A glutamate beside a glycine, at the point where a loop gives way to a helix, was the most distinctive feature of this site on the ribosomal subunit interface protein from unclassified Betaproteobacteria. It put a negative charge next to a residue with no side chain. Around it lay basic residues, a second glutamate, and small or greasy side chains, so that charge and close packing both mattered.

Target sequence: MDLPLQITWRGIARSEGLEAAIREKAAKLQQLYERIVRCKVVVELAGRHKNQGNPYVVRVELKLPGSDITASGEHSEDVRVALRDAFEAARRRLQDFARGQRDAA

The glutamate is E16 and the glycine G17. R14 and S15 precede them in the loop; L18, A20, A21, R23, E24 and K25 follow on the helix, and R80 and L83 approach from another helix. The binder was a minibinder of 66 residues.

Starting binder: SRRERRQREILDELRRALRRARSEEEAREVLRRFAARVIDAGIPYSAMDEAFREFRERRAAAASSQ

Predicted complex (target, then binder):
Amino acid sequence: MDLPLQITWRGIARSEGLEAAIREKAAKLQQLYERIVRCKVVVELAGRHKNQGNPYVVRVELKLPGSDITASGEHSEDVRVALRDAFEAARRRLQDFARGQRDAA
Amino acid sequence: SRRERRQREILDELRRALRRARSEEEAREVLRRFAARVIDAGIPYSAMDEAFREFRERRAAAASSQ
């Protein structure tokens, strides 16, 4: 399985461990819908303000035949939570897209 | 505690697997295999980064002594 995956790191250094987790989650999405063309993930640490919490957000973009899905989780102080939530949202939208395709065919 | 013991066991297994890896590509595959277990156990992702850095340092040291 070789799903094209692009990861952009904004305000945070590249992490081998987090990249491994992202690749695992992307692979599971491809198992759900094998016609995914490309997956793009943005991992962002927002600029700090005094006493701010929840600085991480993750966005997932899936390019599909004839469509794009973009999903994100809420900001979180734990980047693992932000990652999990973004991919769960992407999975849900992907399932809705696949259901809509069956209905249109 | 039980949670802490499980976390230590997972990290020990990860480090053992990384010691057997013979290339960076193999080491990245090890990280991929462990990613779900690490996250599910509540282990910080930085622990995987540290283990990978230890792998790289070990390889660099071995290359210098050869």
């Amino acid at each position: 399985m070789d799903l094209p995956l692009q990861i952009t790191w904004r305000g945070i250094a590249r992490s081998e461990g987090l990249e491994a987790a992202i690749r695992e989650k992307a692979a599971k999405l491809q198992q759900l819908y094998e016609r995914i063309v490309r997956c793009k993930v943005v991992v962002e640490l927002a600029g700090r303000h005094k006493n701010q919490g929840n600085p991480y957000v993750v966005r997932v973009e899936l390019k599909l035949p004839g469509s794009d899905i973009t999903a994100s989780g809420e900001h979180s102080e734990d980047v693992r939570v932000a990652l999990r939530d973004a991919f769960e949202a992407a999975r849900r939208r992907l399932q809705d897209f696949a259901r809509g395709q069956r209905d249109a065919a | 505690s039980r949670r802490e013991r499980r976390q230590r066991e997972i990290l020990d297994e990860l480090r053992r697997a990384l010691r057997r890896a013979r290339s960076e590509e193999e080491a990245r595959e090890v990280l991929r295999r462990f990613a779900a277990r690490v996250i599910d156990a509540g282990i910080p992702y930085s622990a995987m980064d540290e283990a990978f850095r230890e792998f790289r340092e070990r390889r660099a040291a071995a290359a210098s002594s050869q």

The structures and effects described here were all computed by a prediction model, and none has been tested by experiment. For the starting binder the model gave no dependable placement on the target, so its contacts could not be described. Each variant was compared with the incumbent, the best design up to that point.

The first variant paired R32H, on the binder's second helix, with F52Y, on its third. What R32 and F52 touched beforehand was unresolved. Scoring of the pair against the target placed it below the incumbent, which was kept. The new histidine and tyrosine had no reliable contacts either, so the predicted loss went unexplained.

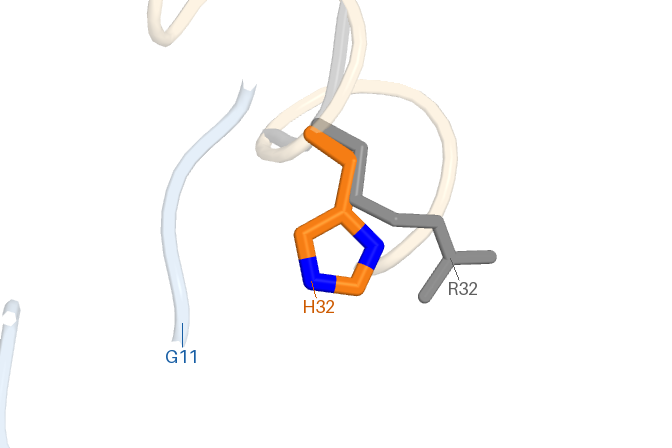
Close-up of R32H, with the old binder laid onto the new pose, the old side chain in gray, the new one in orange and the target's G11 in blue. Here and below, any dashes link polar atoms that lie close in one sampled model; the text counts only contacts that most of the models share.

R28Y came next, also on the second helix, exchanging a long, positively charged side chain for an aromatic one. R28 had no dependable contacts to compare. With this substitution the complex was predicted to be less stable, and the incumbent stayed. Y28 was not placed reliably; the loss of positive charge may have counted, but no contact showed it.

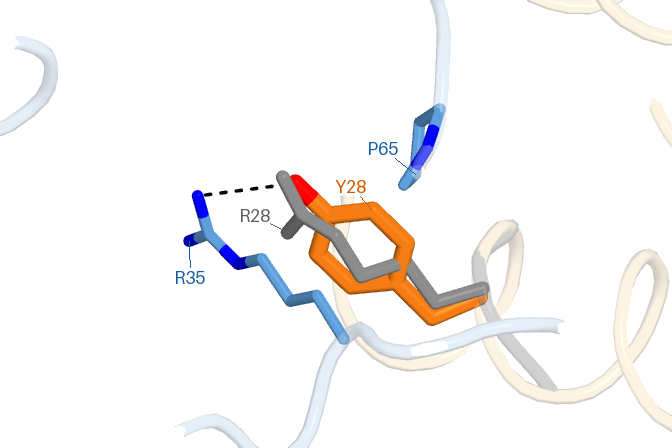
Close-up of R28Y, with the old binder laid onto the new pose and the target's R35 and P65 drawn.

The third variant returned to two earlier positions with R32Y and F52H. Their original partners on the target were still undefined. Computed for the pair: weaker binding to the target, so the incumbent was retained. Neither new aromatic side chain had a trustworthy position, and the contacts offered no reason.

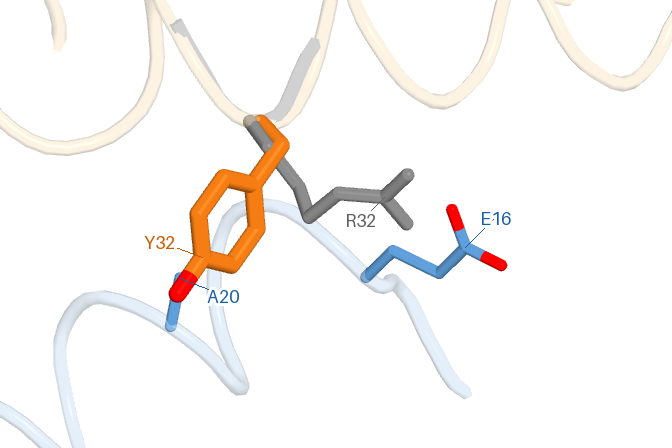
Close-up of R32Y, with the old binder laid onto the new pose and the target's E16 and A20 drawn.

P44I, in the loop between the second and third helices, was then joined to F52L. P44 and F52 had no established contacts. Scoring of the two together placed them below the incumbent, which did not change. I44 and L52 remained without a dependable placement, so the predicted loss could be neither explained nor divided between them.

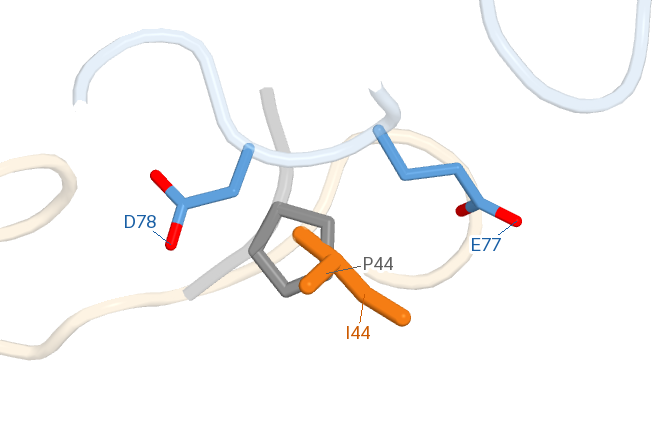
Close-up of P44I, with the old binder laid onto the new pose and the target's E77 and D78 drawn.

G42E lay in the same loop. It gave a side chain, and a negative charge, to a position that had neither, and G42 had no defined contact beforehand. With E42 in place the complex was predicted to be far more stable, and the variant became the incumbent. The backbone of E42 now hydrogen-bonded to the target's R80. Since that bond did not come from the new side chain, it could not by itself explain the gain; attraction between the acid and basic R80 was a possible contributor.

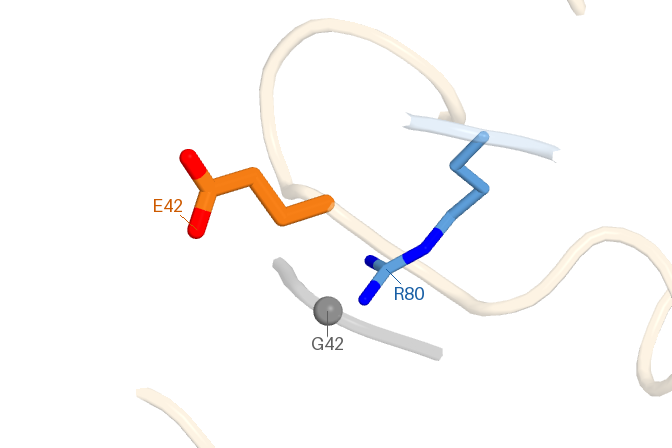
Close-up of G42E, with the target's R80 drawn.

The interface could now be read in the incumbent. The next variant combined R28N and I39G, both on the second helix. R28 formed a salt bridge with the target's E16 and packed against it, though it also lay near the like charge of R14. I39 packed on A21, E24 and K25. Computed for the pair: far weaker binding to the target, and the incumbent stood. Neither new residue had a dependable placement. Asparagine could not replace the salt bridge, nor glycine the packing, but the two losses could not be separated.

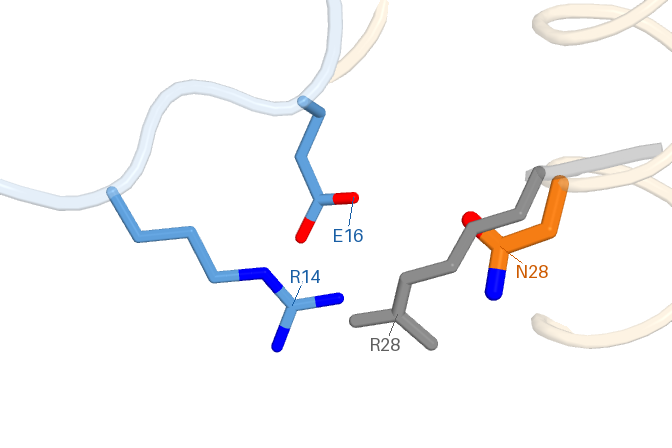
Close-up of R28N, with the variant laid onto the earlier design's pose and the target's R14 and E16 drawn.

D49K replaced an acid with a base on the third helix. The side chain of D49 hydrogen-bonded to the target's S15 and to the backbone of E16 and G17, and it also packed on S15. Scoring of D49K against the target placed it far below the incumbent, which was kept. K49 had no reliable contacts. The likely reason was the loss of the carboxylate that had held this turn of the target.

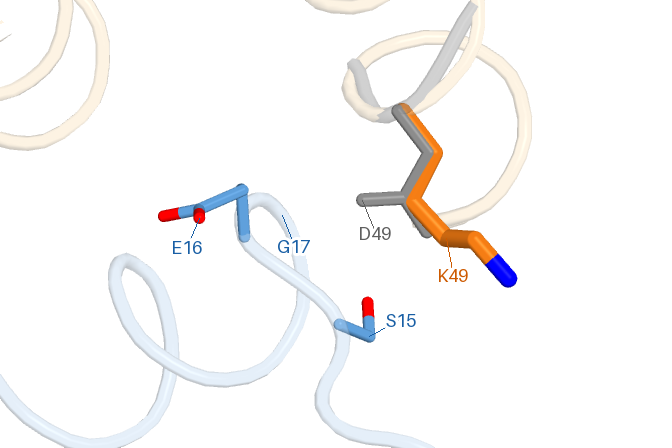
Close-up of D49K, with the variant laid onto the earlier design's pose and the target's S15, E16 and G17 drawn.

R32L and A36V were introduced together on the second helix. R32 packed on the target's R23 despite their like charges, while A36 packed on E24. With both substitutions the complex was predicted to be far less stable, and the incumbent held. The model placed neither L32 nor V36 dependably. Leucine should have relieved the repulsion from R23, so the old contacts did not account for the result, and the pair left its source open.

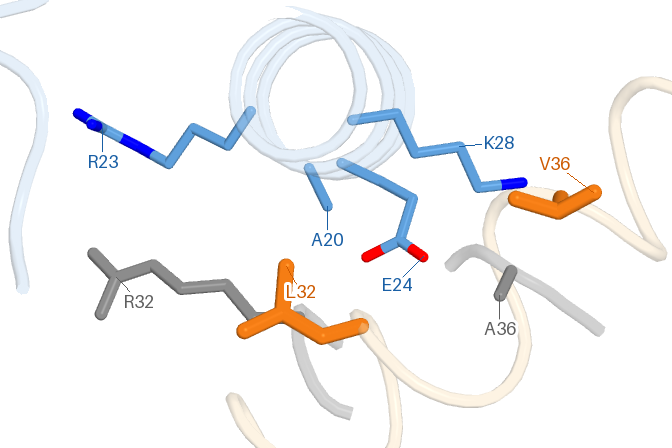
Close-up of R32L and A36V, with the target's A20, R23, E24 and K28 drawn.

I39D changed a greasy side chain for an acidic one. I39 packed on the target's A21, E24 and K25. Computed for I39D: tighter binding to the target, and it was carried forward. D39 formed a salt bridge with R80, and this pairing of opposite charges probably outweighed the lost packing. Nearby, I43 took over from E42 the backbone hydrogen bond to R80, Y45 packed on V79 instead of L83, and A36 lost its packing on E24.

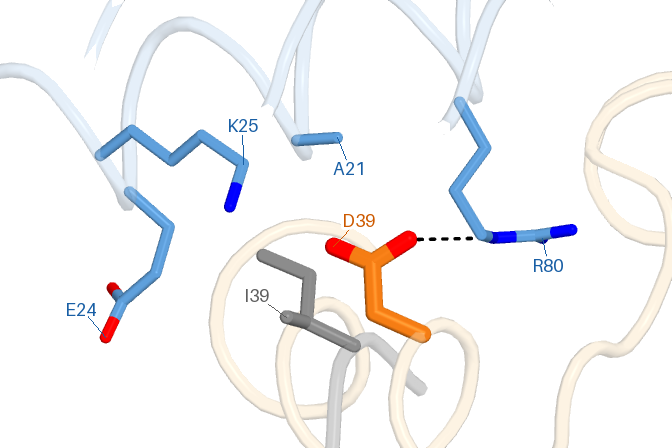
Close-up of I39D, with the target's A21, E24, K25 and R80 drawn.

S65G lay almost at the end of the binder's chain, where S65 made no steady contact with the target. Scoring of this variant placed it about level with the incumbent, which was retained. G65 made no steady contact either, which fitted a position apparently outside the interface.

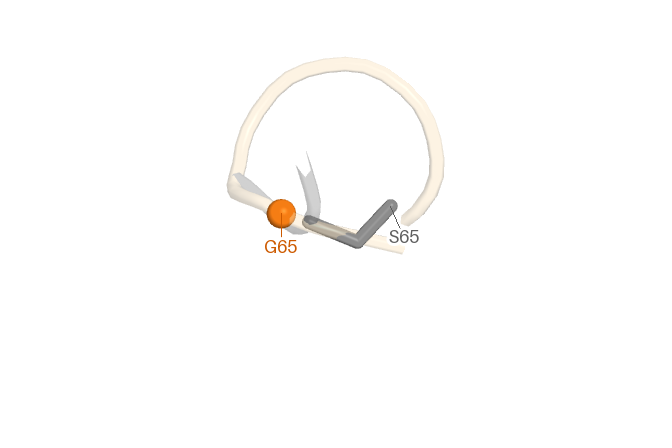
Close-up of S65G, with no target residue close enough to be drawn.

L31R put a charged side chain on the second helix in place of L31, which packed on the target's E16. With R31 the complex was predicted to be far less stable, and the incumbent was unchanged. R31 found no dependable placement. Arginine might have been expected to attract E16, yet the prediction suggested that the greasy character of leucine mattered more here.

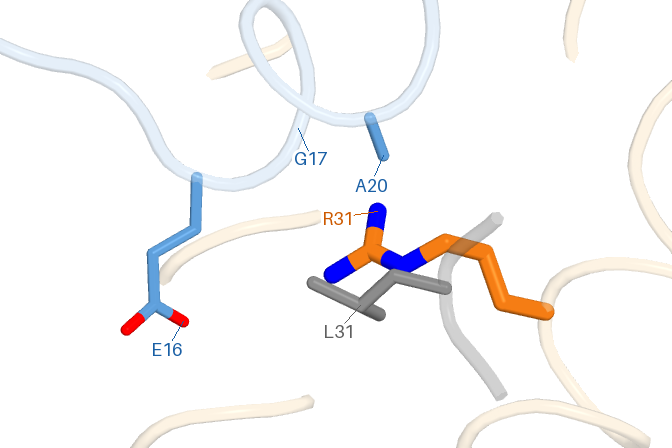
Close-up of L31R, with the target's E16, G17 and A20 drawn.

R32V and A35V were also made as a pair on the second helix. R32 packed on the target's R23 and E24 and formed a salt bridge with E24; A35 packed on E24. Computed for the pair: tighter binding to the target, and both substitutions were carried forward. V32 packed on A20 and E24, V35 on A20, A21 and E24, and the binder's L31 gained packing on A20. Greasy contact with the small alanines probably repaid the lost salt bridge, although the share owed to each valine was unknown.

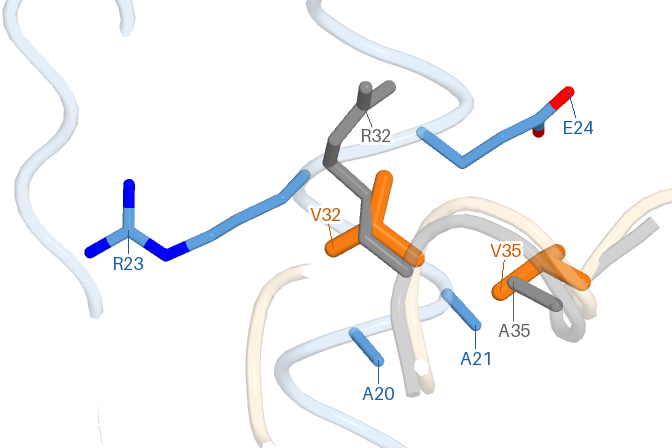
Close-up of R32V and A35V, with the target's A20, A21, R23 and E24 drawn.

D49L tried a greasy side chain at position 49. In the incumbent, D49 still hydrogen-bonded to the target's S15 and to the backbone of E16 and G17. Scoring of D49L placed it far below the incumbent, which stayed. L49 was not reliably placed; leucine cannot form hydrogen bonds through its side chain, which was the probable cause.

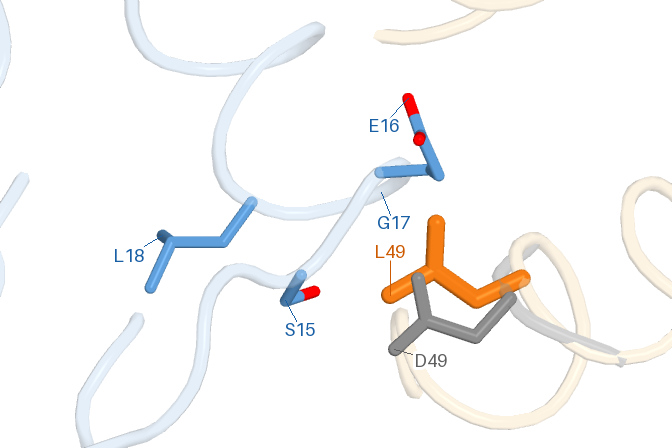
Close-up of D49L, with the variant laid onto the earlier design's pose and the target's S15, E16, G17 and L18 drawn.

A36L and F52Q were then combined. A36 made only slight contact with the target's E24, whereas F52 packed on E16. With both in place the complex was predicted to be far less stable, so the incumbent was kept. Neither L36 nor Q52 had a dependable position. The larger residue at 36 and the loss of the aromatic ring at 52 were both possible causes, and the pair could not tell them apart.

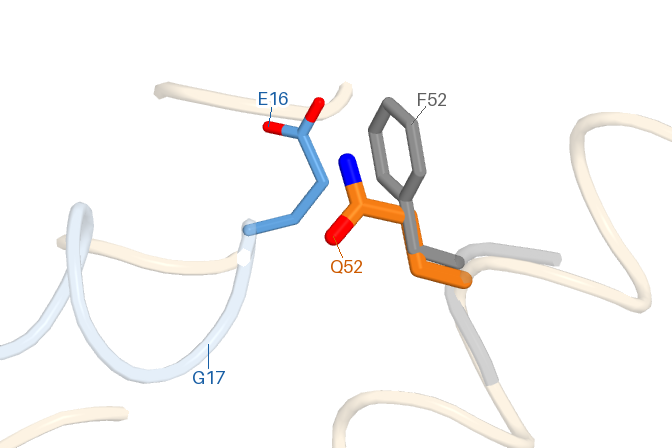
Close-up of F52Q, with the variant laid onto the earlier design's pose and the target's E16 and G17 drawn.

D49T offered a small polar side chain in place of the acid. D49 had the same hydrogen bonds as before, to the target's S15 and the backbone of E16 and G17. Computed for D49T: far weaker binding to the target, and the incumbent remained. T49 had no reliable contacts. Threonine can hydrogen-bond but carries no charge, so polarity alone was probably not enough.

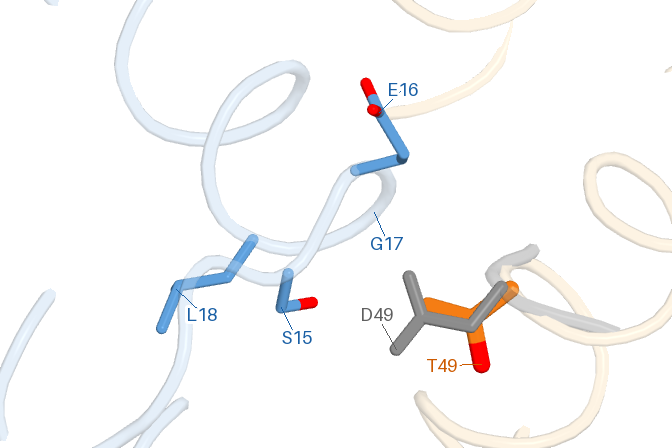
Close-up of D49T, with the variant laid onto the earlier design's pose and the target's S15, E16, G17 and L18 drawn.

D39K reversed the charge at position 39. D39 formed salt bridges with the target's K25 and R80, though it also sat near the like charge of E24. Scoring of D39K placed it far below the incumbent, which was not replaced. K39 lay close to K25, and the binder's L31 lost its packing on A20. Repulsion between the two lysines, in place of attraction, was the likely reason.

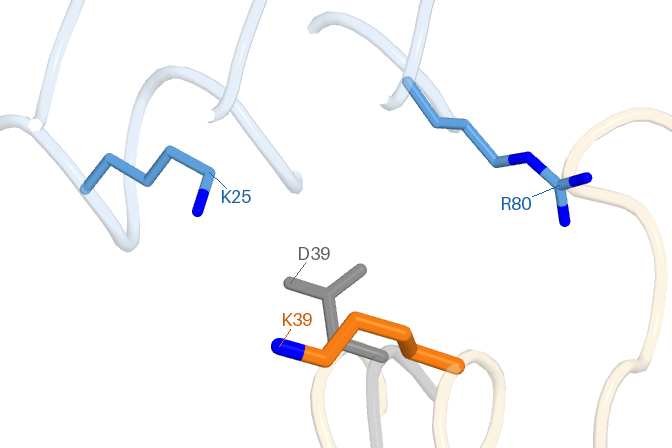
Close-up of D39K, with the target's K25 and R80 drawn.

The best design overall therefore carried G42E, I39D, R32V and A35V, and was predicted to bind far better than the starting binder.

Final binder: SRRERRQREILDELRRALRRARSEEEAREVLVRFVARVDDAEIPYSAMDEAFREFRERRAAAASSQ

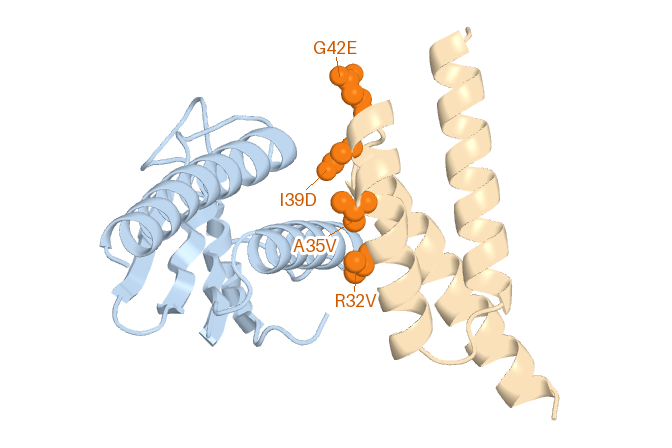
The whole final complex, with the target in pale blue, the binder in pale orange and the side chains that differ from the start as orange spheres.

The predictions favored a binder that met this target with two helices and the loop between them. On the third helix, position 49 called for aspartate: lysine, leucine and threonine each fell far short when tested alone. On the second helix, position 39 favored an acid facing K25 and R80; isoleucine was tolerated but ranked lower, and lysine was to be avoided. Position 31 favored a greasy residue against E16 and A20, not arginine.

Other lessons were less certain. Valines at 32 and 35 suited the alanine surface, but only as a pair. Glutamate at 42 was strongly favored over glycine, for reasons the contacts only partly showed. Arginine at 28 bridged to E16, and both replacements ranked lower, one of them alongside a second substitution. Phenylalanine at 52 packed on E16, and every replacement ranked lower, but always in company; the same doubt applied to enlarging A36. Y45 packed on G17, L18, A21, R80 and L83, M48 packed on G17, and R56 bridged to E16, but none of the three was varied. In short, the predictions favored acids toward S15 and the basic pair K25 and R80, arginines toward E16, and compact greasy side chains over A20 and A21.